Engineer: How does a binder cover a hydrophobic patch when charged and polar side chains crowd its edges? That is the problem at this site on the Na+-translocating membrane potential-generating system MpsC domain-containing protein from Actinomycetes, and the candidate is a 71-residue minibinder.

The target sequence is MADKQELFDAVVEILRRRYQISGLDSTAGTFDLRDEDRAVRVTLEPNLLKEYFSRLDEENSVLGLAEAQGDERDRVRLQYIIMLIQEYFESDTFLSLVEIRLDRSADGRVSLVRRRGTERRSFSLADMEGGFWWSDRPGT

The starting binder is MTKEEELDKIQDSISPDLSFKEGVKIFKKAIEKIFPDPADITFLIWVFVYLFKKKKDGDKPSFKYVSEFLE

Here is the predicted structure of the unmutated complex.
């Protein structure tokens, strides 16, 4: 498995193919994700990023999936978080999004969250989607 | 037909009333016939779970962002 800094660098490299990246601080894990219309601060602190990916792997056994190994595991992890970031950015049709970040909730889970305009925390089922909440619910 | 359109058709056939585990089982079986690489299957299942949550919430989800990650 690539180390936490290598994983962060890979996320930035892939996103750079579609978006402008500015304000990069690879130690803090922050950058601005930009297009012609706006910029959104992305914060993927490398320790939280590693923990987020470890939690994704734990969900594979719940879903009955074989565990990927080595570079294949890193590819799947990177593809997934990049897809989520793109979805969050592109679905913001009112351009109210100000931040996408990995954050630890009160229950200790690391999830990818969104913040809009003047609100520090919006109503967000996305927090729960990124935090694997669905694996704890019987019958869902 | 694009790979995204094919994936969307499979998703459309899966009732949002099913559990995540049931929905994943159906989706996995359908895409195993299309995608030979187990890593692609795992990636698509994780995307399916994300989109299925949105479907359960009443949205109309789409696989529109996955093509750059598939063969």
């Amino acid at each position: 498995m690539a180390d936490k800094q290598e994983l962060f660098d890979a996320v930035v490299e892939i996103l750079r193919r579609r978006y402008q990246i500015s304000g990069l601080d690879s130690t803090a894990g922050t950058f601005d994700l930009r297009d012609e219309d706006r910029a959104v601060r992305v914060t993927l602190e490398p320790n939280l990023l590693k923990e987020y990916f470890s939690r994704l792997d734990e969900e594979n056994s719940v879903l009955g999936l074989a565990e990927a190994q080595g570079d294949e595991r890193d590819r799947v992890r990177l593809q997934y978080i990049i897809m989520l970031i793109q979805e969050y950015f592109e679905s913001d049709t009112f351009l109210s999004l100000v931040e996408i970040r990995l954050d630890r909730s009160a229950d200790g889970r690391v999830s990818l969250v969104r913040r809009r305009g003047t609100e520090r925390r919006s109503f967000s089922l996305a927090d729960m989607e990124g935090g694997f909440w669905w694996s704890d619910r019987p019958g869902t | 037909m694009t790979k995204e359109e094919e994936l969307d058709k499979i998703q459309d056939s899966i009732s949002p009333d099913l559990s995540f585990k049931e929905g994943v089982k159906i989706f996995k079986k359908a895409i195993e016939k299309i995608f030979p690489d187990p890593a692609d299957i795992t990636f698509l299942i994780w995307v399916f779970v994300y989109l299925f949550k949105k479907k359960k919430d009443g949205d109309k989800p789409s696989f529109k962002y996955v093509s750059e990650f598939l063969e």

Analyst: The site is mostly helical, with leucine, valine, methionine and tyrosine lying among glutamates, glutamines and arginines. The binder meets it mainly through helix 3, with further contacts from helix 2 and its loops. All structures here are computed, and each change in binding reflects how a model rates the variant's interface, with nothing measured. Every step is compared with the parent, the best design so far.

Engineer: The first step is E68Q, in the binder's C-terminal loop. What happens?

Analyst: Predicted binding is improved, and this variant becomes the parent. Both side chains hydrogen-bond to target Q86, while binder F69 loses a backbone hydrogen bond to target Q79. Glutamine may help by keeping the Q86 bond without bringing a charge to the interface.

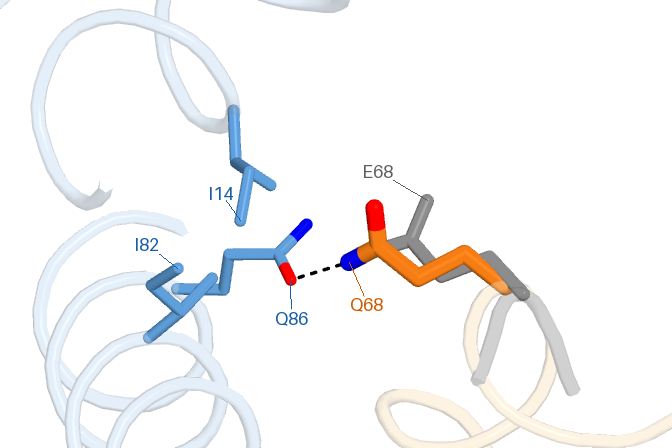
E68Q beside target I14, I82 and Q86, with the old side chain gray, the new one orange and target residues blue. Each close-up shows one of several predicted models, with close polar atoms joined by dashes; a bond that most other predictions lack is treated as absent in the text.

Engineer: What about A39F, in helix 3?

Analyst: It greatly reduces predicted binding. The parent's alanine rests against target E72, but with phenylalanine the complex cannot be modelled reliably. A ring probably needs more room than this spot offers, so the alanine stays.

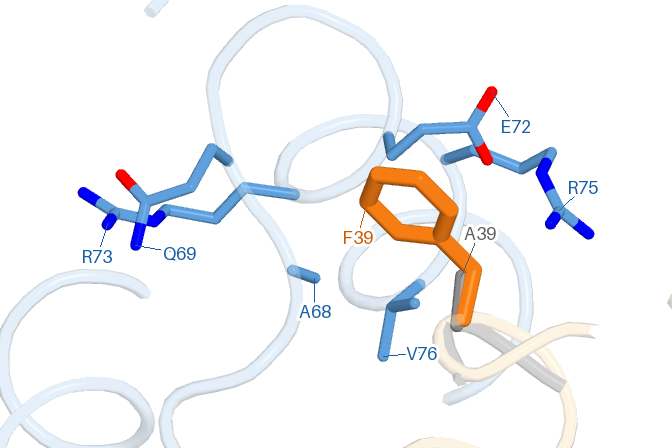
A39F laid onto the parent's pose, near target A68, Q69, E72, R73, R75 and V76.

Engineer: Back in the loop, how does Q68K fare?

Analyst: Predicted binding is sharply reduced. Glutamine hydrogen-bonds to target Q86, whereas the lysine variant has no dependable placement. Lysine is longer, positively charged and unable to accept a hydrogen bond, any of which could matter.

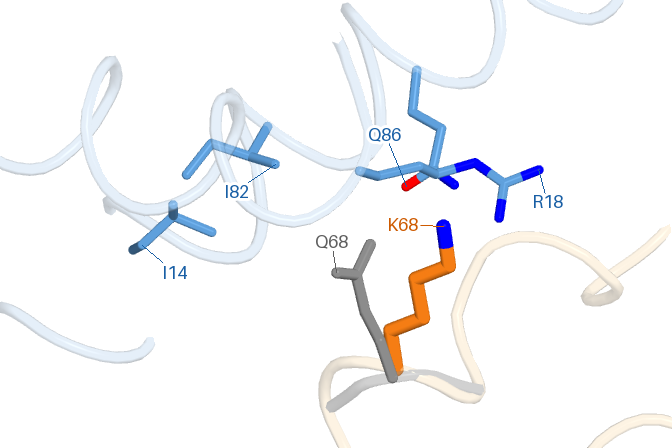
Q68K with target I14, R18, I82 and Q86.

Engineer: And D59Q, in the loop after helix 3?

Analyst: Predicted binding is greatly improved, so D59Q joins E68Q in the parent. Neither side chain touches the target consistently. Elsewhere, binder F20 and V49 lose contact with target F132, and binder K28 with target L65. These contacts do not explain the gain, though shedding a negative charge might suit a site with many acidic residues.

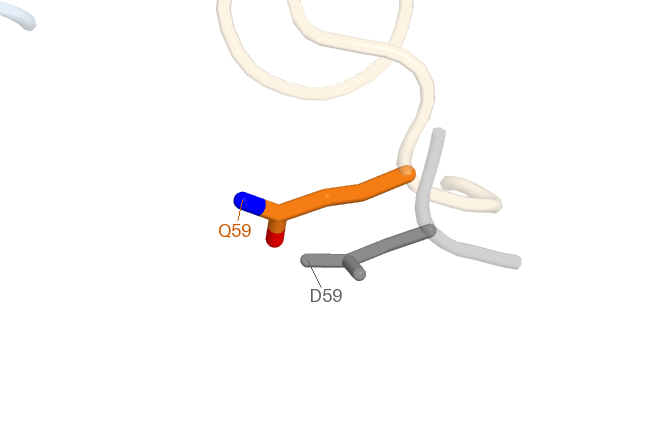
D59Q, with no target residue near enough to draw.

Engineer: What does F69L do, near the binder's C-terminus?

Analyst: It strongly reduces predicted binding. Leucine touches target Q79, I82 and M83 just as phenylalanine does, and adds a backbone hydrogen bond to Q79. Binder F43 also gains contact with target M83. The contacts alone do not account for the loss; perhaps a flat ring fits this surface better than a branched chain.

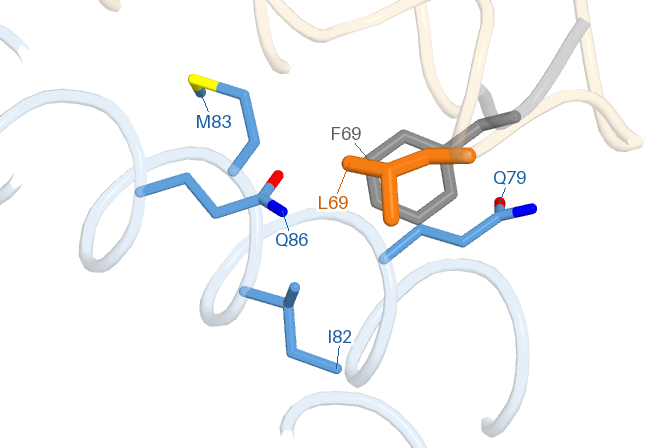
F69L beside target Q79, I82, M83 and Q86.

Engineer: How about V47F, in the middle of helix 3?

Analyst: Here predicted binding is greatly reduced. Either residue lies against target M83. Binder F43 and V66 now pack there too, and binder Y50 reaches target Y88, but binder Y65 loses target E87. The added bulk may rearrange its neighbours, showing that more contacts need not mean a better fit.

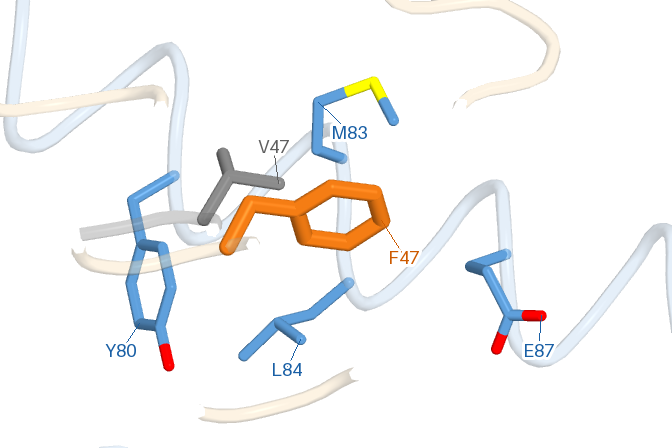
V47F with target Y80, M83, L84 and E87.

Engineer: One helical turn earlier, what comes of F43I?

Analyst: A large reduction in predicted binding. The parent's ring sits against target V76, Q79 and Y80, and the isoleucine variant cannot be placed with confidence. Isoleucine is hydrophobic too, so the ring's shape or reach seems to matter.

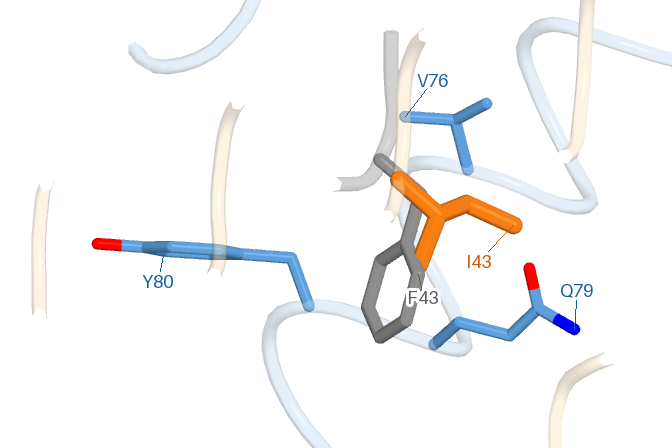
F43I beside target V76, Q79 and Y80.

Engineer: And F43Q at the same position?

Analyst: Predicted binding is again greatly reduced, with no trustworthy model of the complex. A flexible polar amide is apparently no substitute for the ring against target V76, Q79 and Y80. The parent keeps F43.

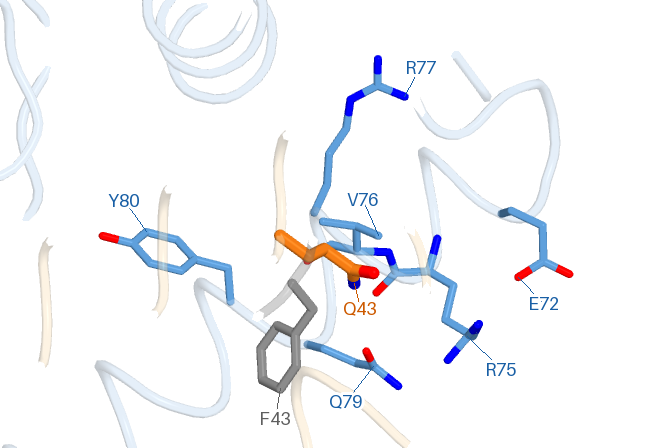
F43Q laid onto the parent's pose, among target E72, R75, V76, R77, Q79 and Y80.

Engineer: What happens with V66W, in the C-terminal loop?

Analyst: That mutation sharply reduces predicted binding. Valine only grazes target M83, while tryptophan packs against it. The fuller contact does not explain the result, although accommodating so large a ring could strain the loop.

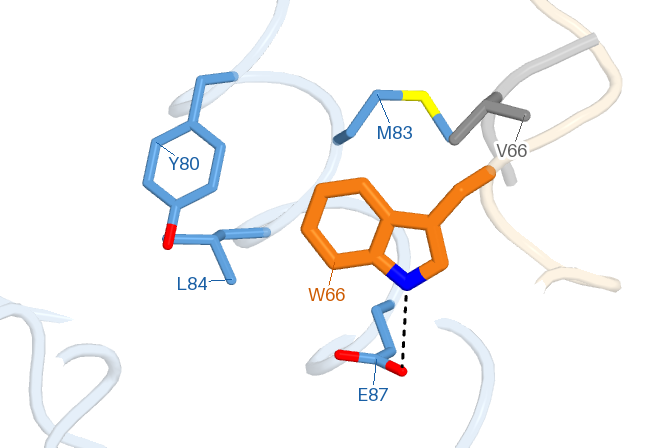
V66W near target Y80, M83, L84 and E87.

Engineer: How does Q68H compare with the parent?

Analyst: Its predicted binding is much reduced. The hydrogen bond to target Q86 disappears, and histidine merely brushes that residue and target R18. Glutamine and glutamate both make the bond and both outperform histidine and lysine, which suggests that its geometry matters.

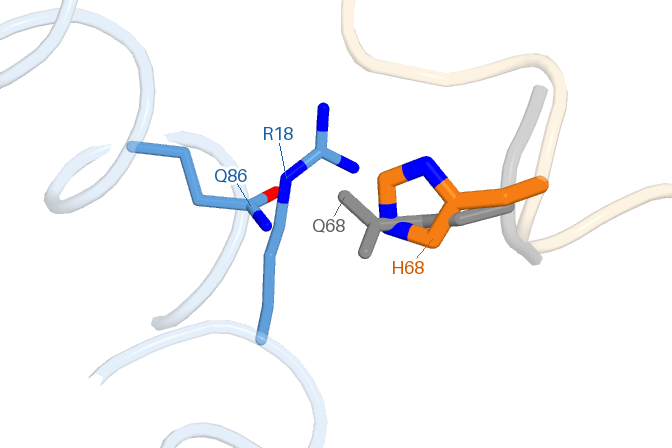
Q68H with target R18 and Q86.

Engineer: Next door, what about F69V?

Analyst: Predicted binding is reduced. Valine keeps the contacts with target Q79, I82 and M83 and adds a backbone hydrogen bond to Q79. Binder F43 gains target M83 and binder K56 gains target T140, but binder Q68 loses its bond to target Q86. Losing the ring may hurt here as with leucine, though size cannot be the whole story, since the smaller valine costs less.

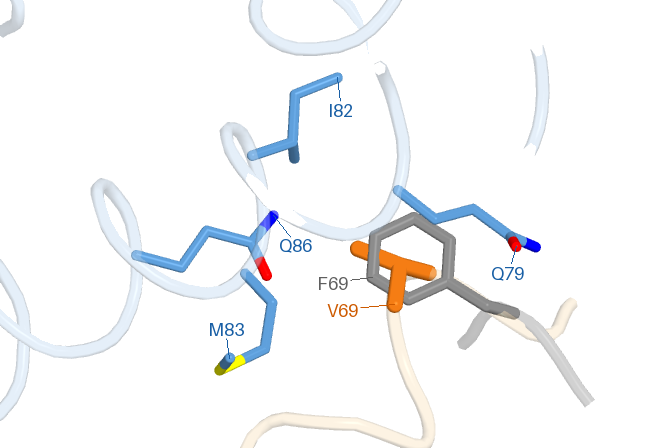
F69V beside target Q79, I82, M83 and Q86.

Engineer: The next step pairs I45L with D57R, both in helix 3. What is the result?

Analyst: Together they improve predicted binding, and both enter the parent. Leucine lies against target L65 as isoleucine does. The aspartate has no steady partner, while arginine lightly touches target D127 and M128. Leucine generally favors helices, and a positive charge could suit the acidic D127, but neither mutation can be credited separately.

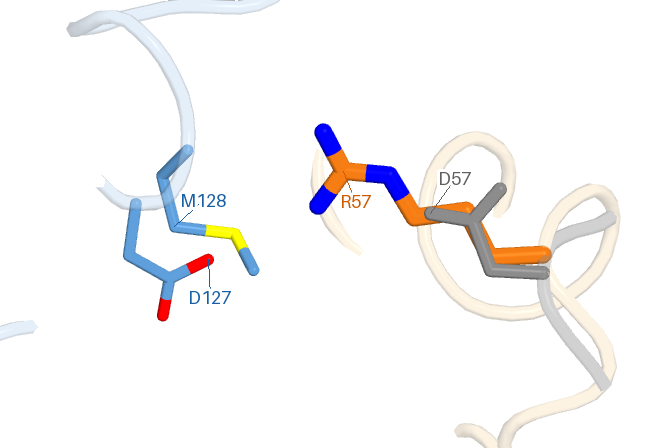
D57R near target D127 and M128.

Engineer: Over in helix 2, what does F20I do?

Analyst: Predicted binding is essentially unchanged, so the parent keeps F20. Phenylalanine contacts target D136 and shares a backbone hydrogen bond with it. Isoleucine meets target L63 instead, and binder T42 gains a hydrogen bond to the backbone of target A66. The exchanges may roughly cancel.

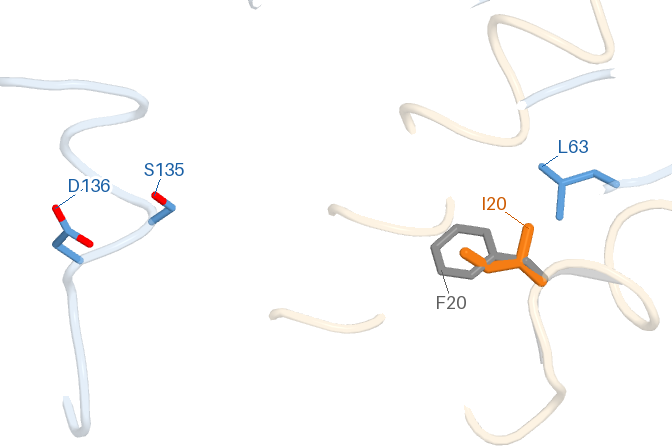
F20I with target L63, S135 and D136.

Engineer: Suppose W46L in helix 3 comes with Q68I in the loop?

Analyst: Then predicted binding is greatly reduced. Tryptophan spans target L56, N60, L65, V76, R77 and Y80, of which leucine keeps L56, N60 and Y80. Isoleucine loses the hydrogen bond to target Q86, only skimming it and R18, while binder F43 gains target M83. Either mutation could be responsible.

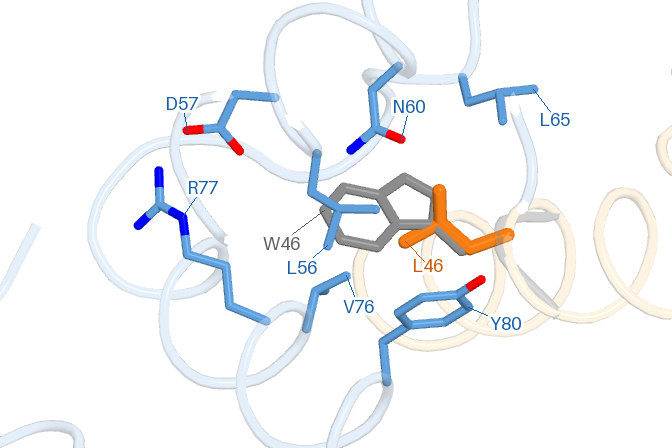
W46L among target L56, D57, N60, L65, V76, R77 and Y80.

Engineer: What about K28M in helix 2 together with F69R?

Analyst: The pair strongly reduces predicted binding and leaves the binder's placement uncertain. In the parent, K28 has no lasting target contact, while F69 covers target Q79, I82 and M83. A charge on that largely hydrophobic patch is a plausible cause, but this step does not isolate it.

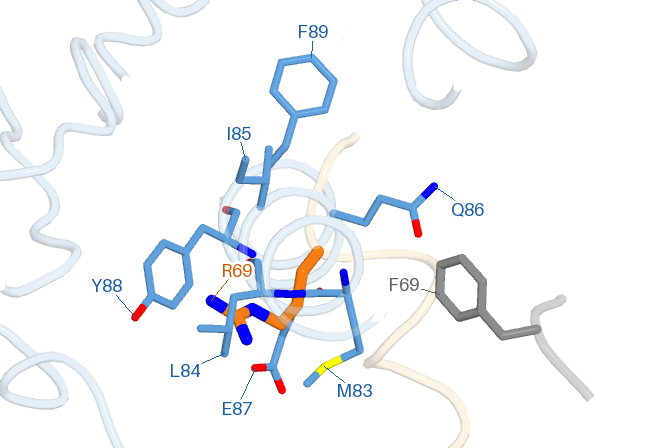
F69R laid onto the parent's pose, beside target residues M83 through F89.

Engineer: And W46L by itself?

Analyst: Predicted binding is greatly reduced by this mutation alone. Leucine again keeps target L56, N60 and Y80 while losing L65, V76 and R77, and binder V24 also loses target L65. The broad indole appears to bridge parts of the target that leucine cannot reach at once.

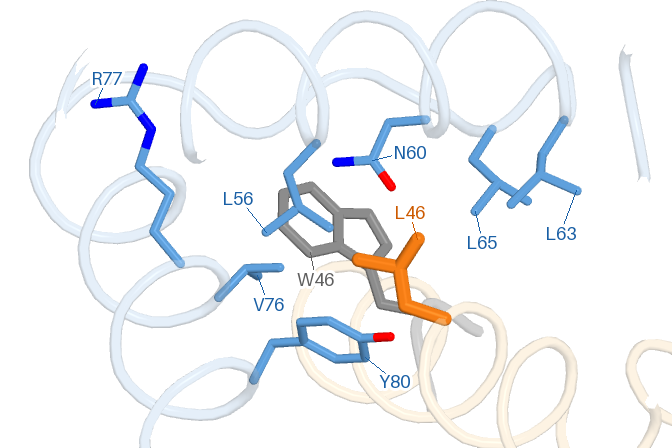
W46L with target L56, N60, L63, L65, V76, R77 and Y80.

Engineer: How does Y65K fare, in the C-terminal loop?

Analyst: It brings a large reduction in predicted binding. Tyrosine lies across target Q86, E87 and E90, whereas lysine hardly reaches E87 and S91. The binder shifts: its F69 trades target Q79 for Q86, its V66 meets target M83, and its E32 approaches the like-charged target E67. A complementary charge apparently cannot replace the ring's packing, even beside glutamates.

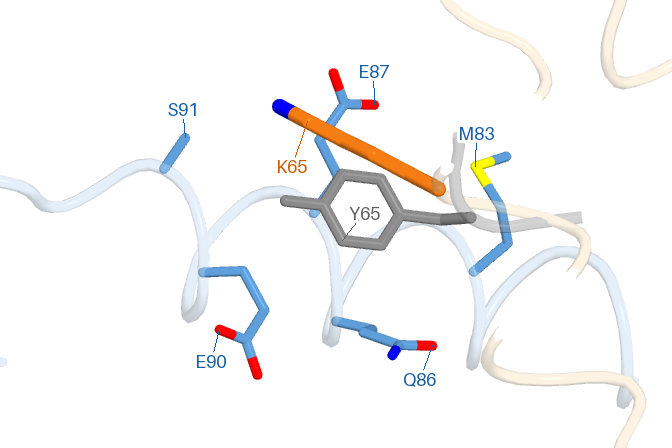
Y65K near target M83, Q86, E87, E90 and S91.

Engineer: What follows from combining F43Q and Q68W?

Analyst: Predicted binding is sharply reduced, and no reliable arrangement emerges. The mutations replace both the ring against target V76, Q79 and Y80 and the amide bonded to target Q86. F43Q is very damaging alone, so the share due to Q68W is unknown.

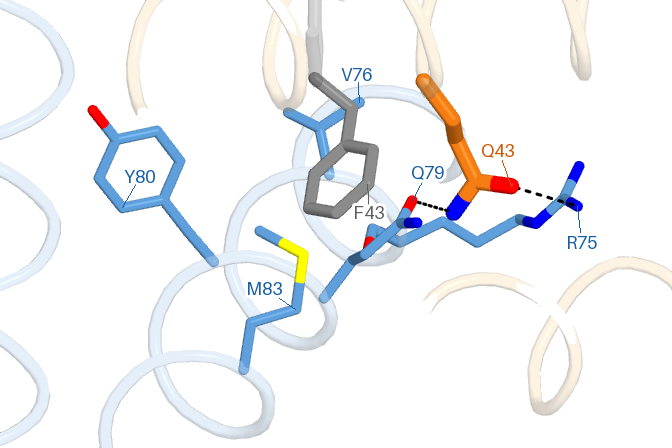
F43Q with target R75, V76, Q79, Y80 and M83.

Engineer: And W46L with K54Y, both in helix 3?

Analyst: This combination greatly reduces predicted binding. Leucine touches target L56, N60, L65, Y80 and W133 but misses V76 and R77. Tyrosine replaces lysine's salt bridge to target E87 with a glancing contact, and binder K53 gains target E129. Since W46L alone causes a large loss, the salt bridge's value remains unclear.

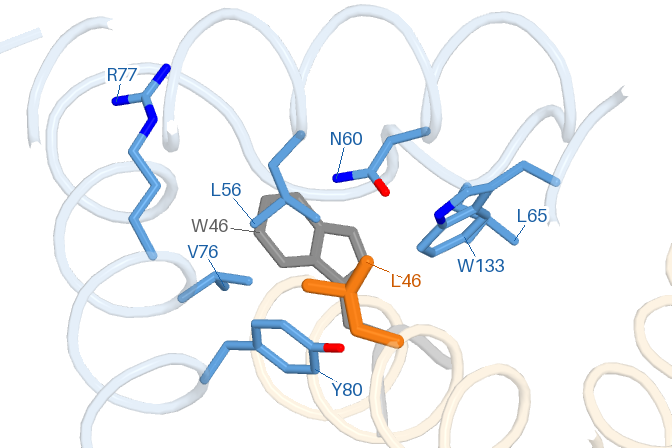
W46L among target L56, N60, L65, V76, R77, Y80 and W133.

Engineer: Which design ranks best overall?

Analyst: The one carrying I45L, D57R, D59Q and E68Q. Its predicted binding is greatly improved over the start, and its interface is modelled with confidence.

Its sequence is MTKEEELDKIQDSISPDLSFKEGVKIFKKAIEKIFPDPADITFLLWVFVYLFKKKKRGQKPSFKYVSQFLE

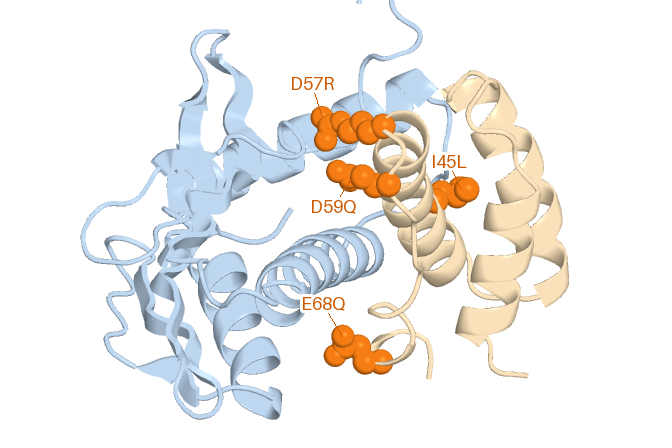
The whole final complex, with the target pale blue, the binder pale orange and the side chains that differ from the start as orange spheres.

Engineer: So what does this target want from a binder?

Analyst: The predictions favor a set of aromatic side chains. On the binder's helix 3, F43 covers target V76, Q79 and Y80, and W46 reaches from target L56 and L65 across to Y80. In the binder's C-terminal loop, Y65 lies over target Q86, E87 and E90, and F69 over target Q79, I82 and M83. Beside them, glutamine is preferred at binder position 68, hydrogen-bonded to target Q86.

Polar contacts surround these rings in the model. Binder D37 and D40 pair with target R75, and binder Y50 and K54 engage target E87, though no step tests these individually. The predictions also favor glutamine over aspartate at binder position 59, and L45 with R57 as a pair, while position 20 accepts phenylalanine or isoleucine.

They argue against bulky rings at binder positions 39, 47 and 66, where alanine or valine does better, and against lysine or histidine at 68. Above all, they favor keeping the rings at 43, 46, 65 and 69, since every replacement tried there, whether hydrophobic, polar or charged, comes with reduced predicted binding.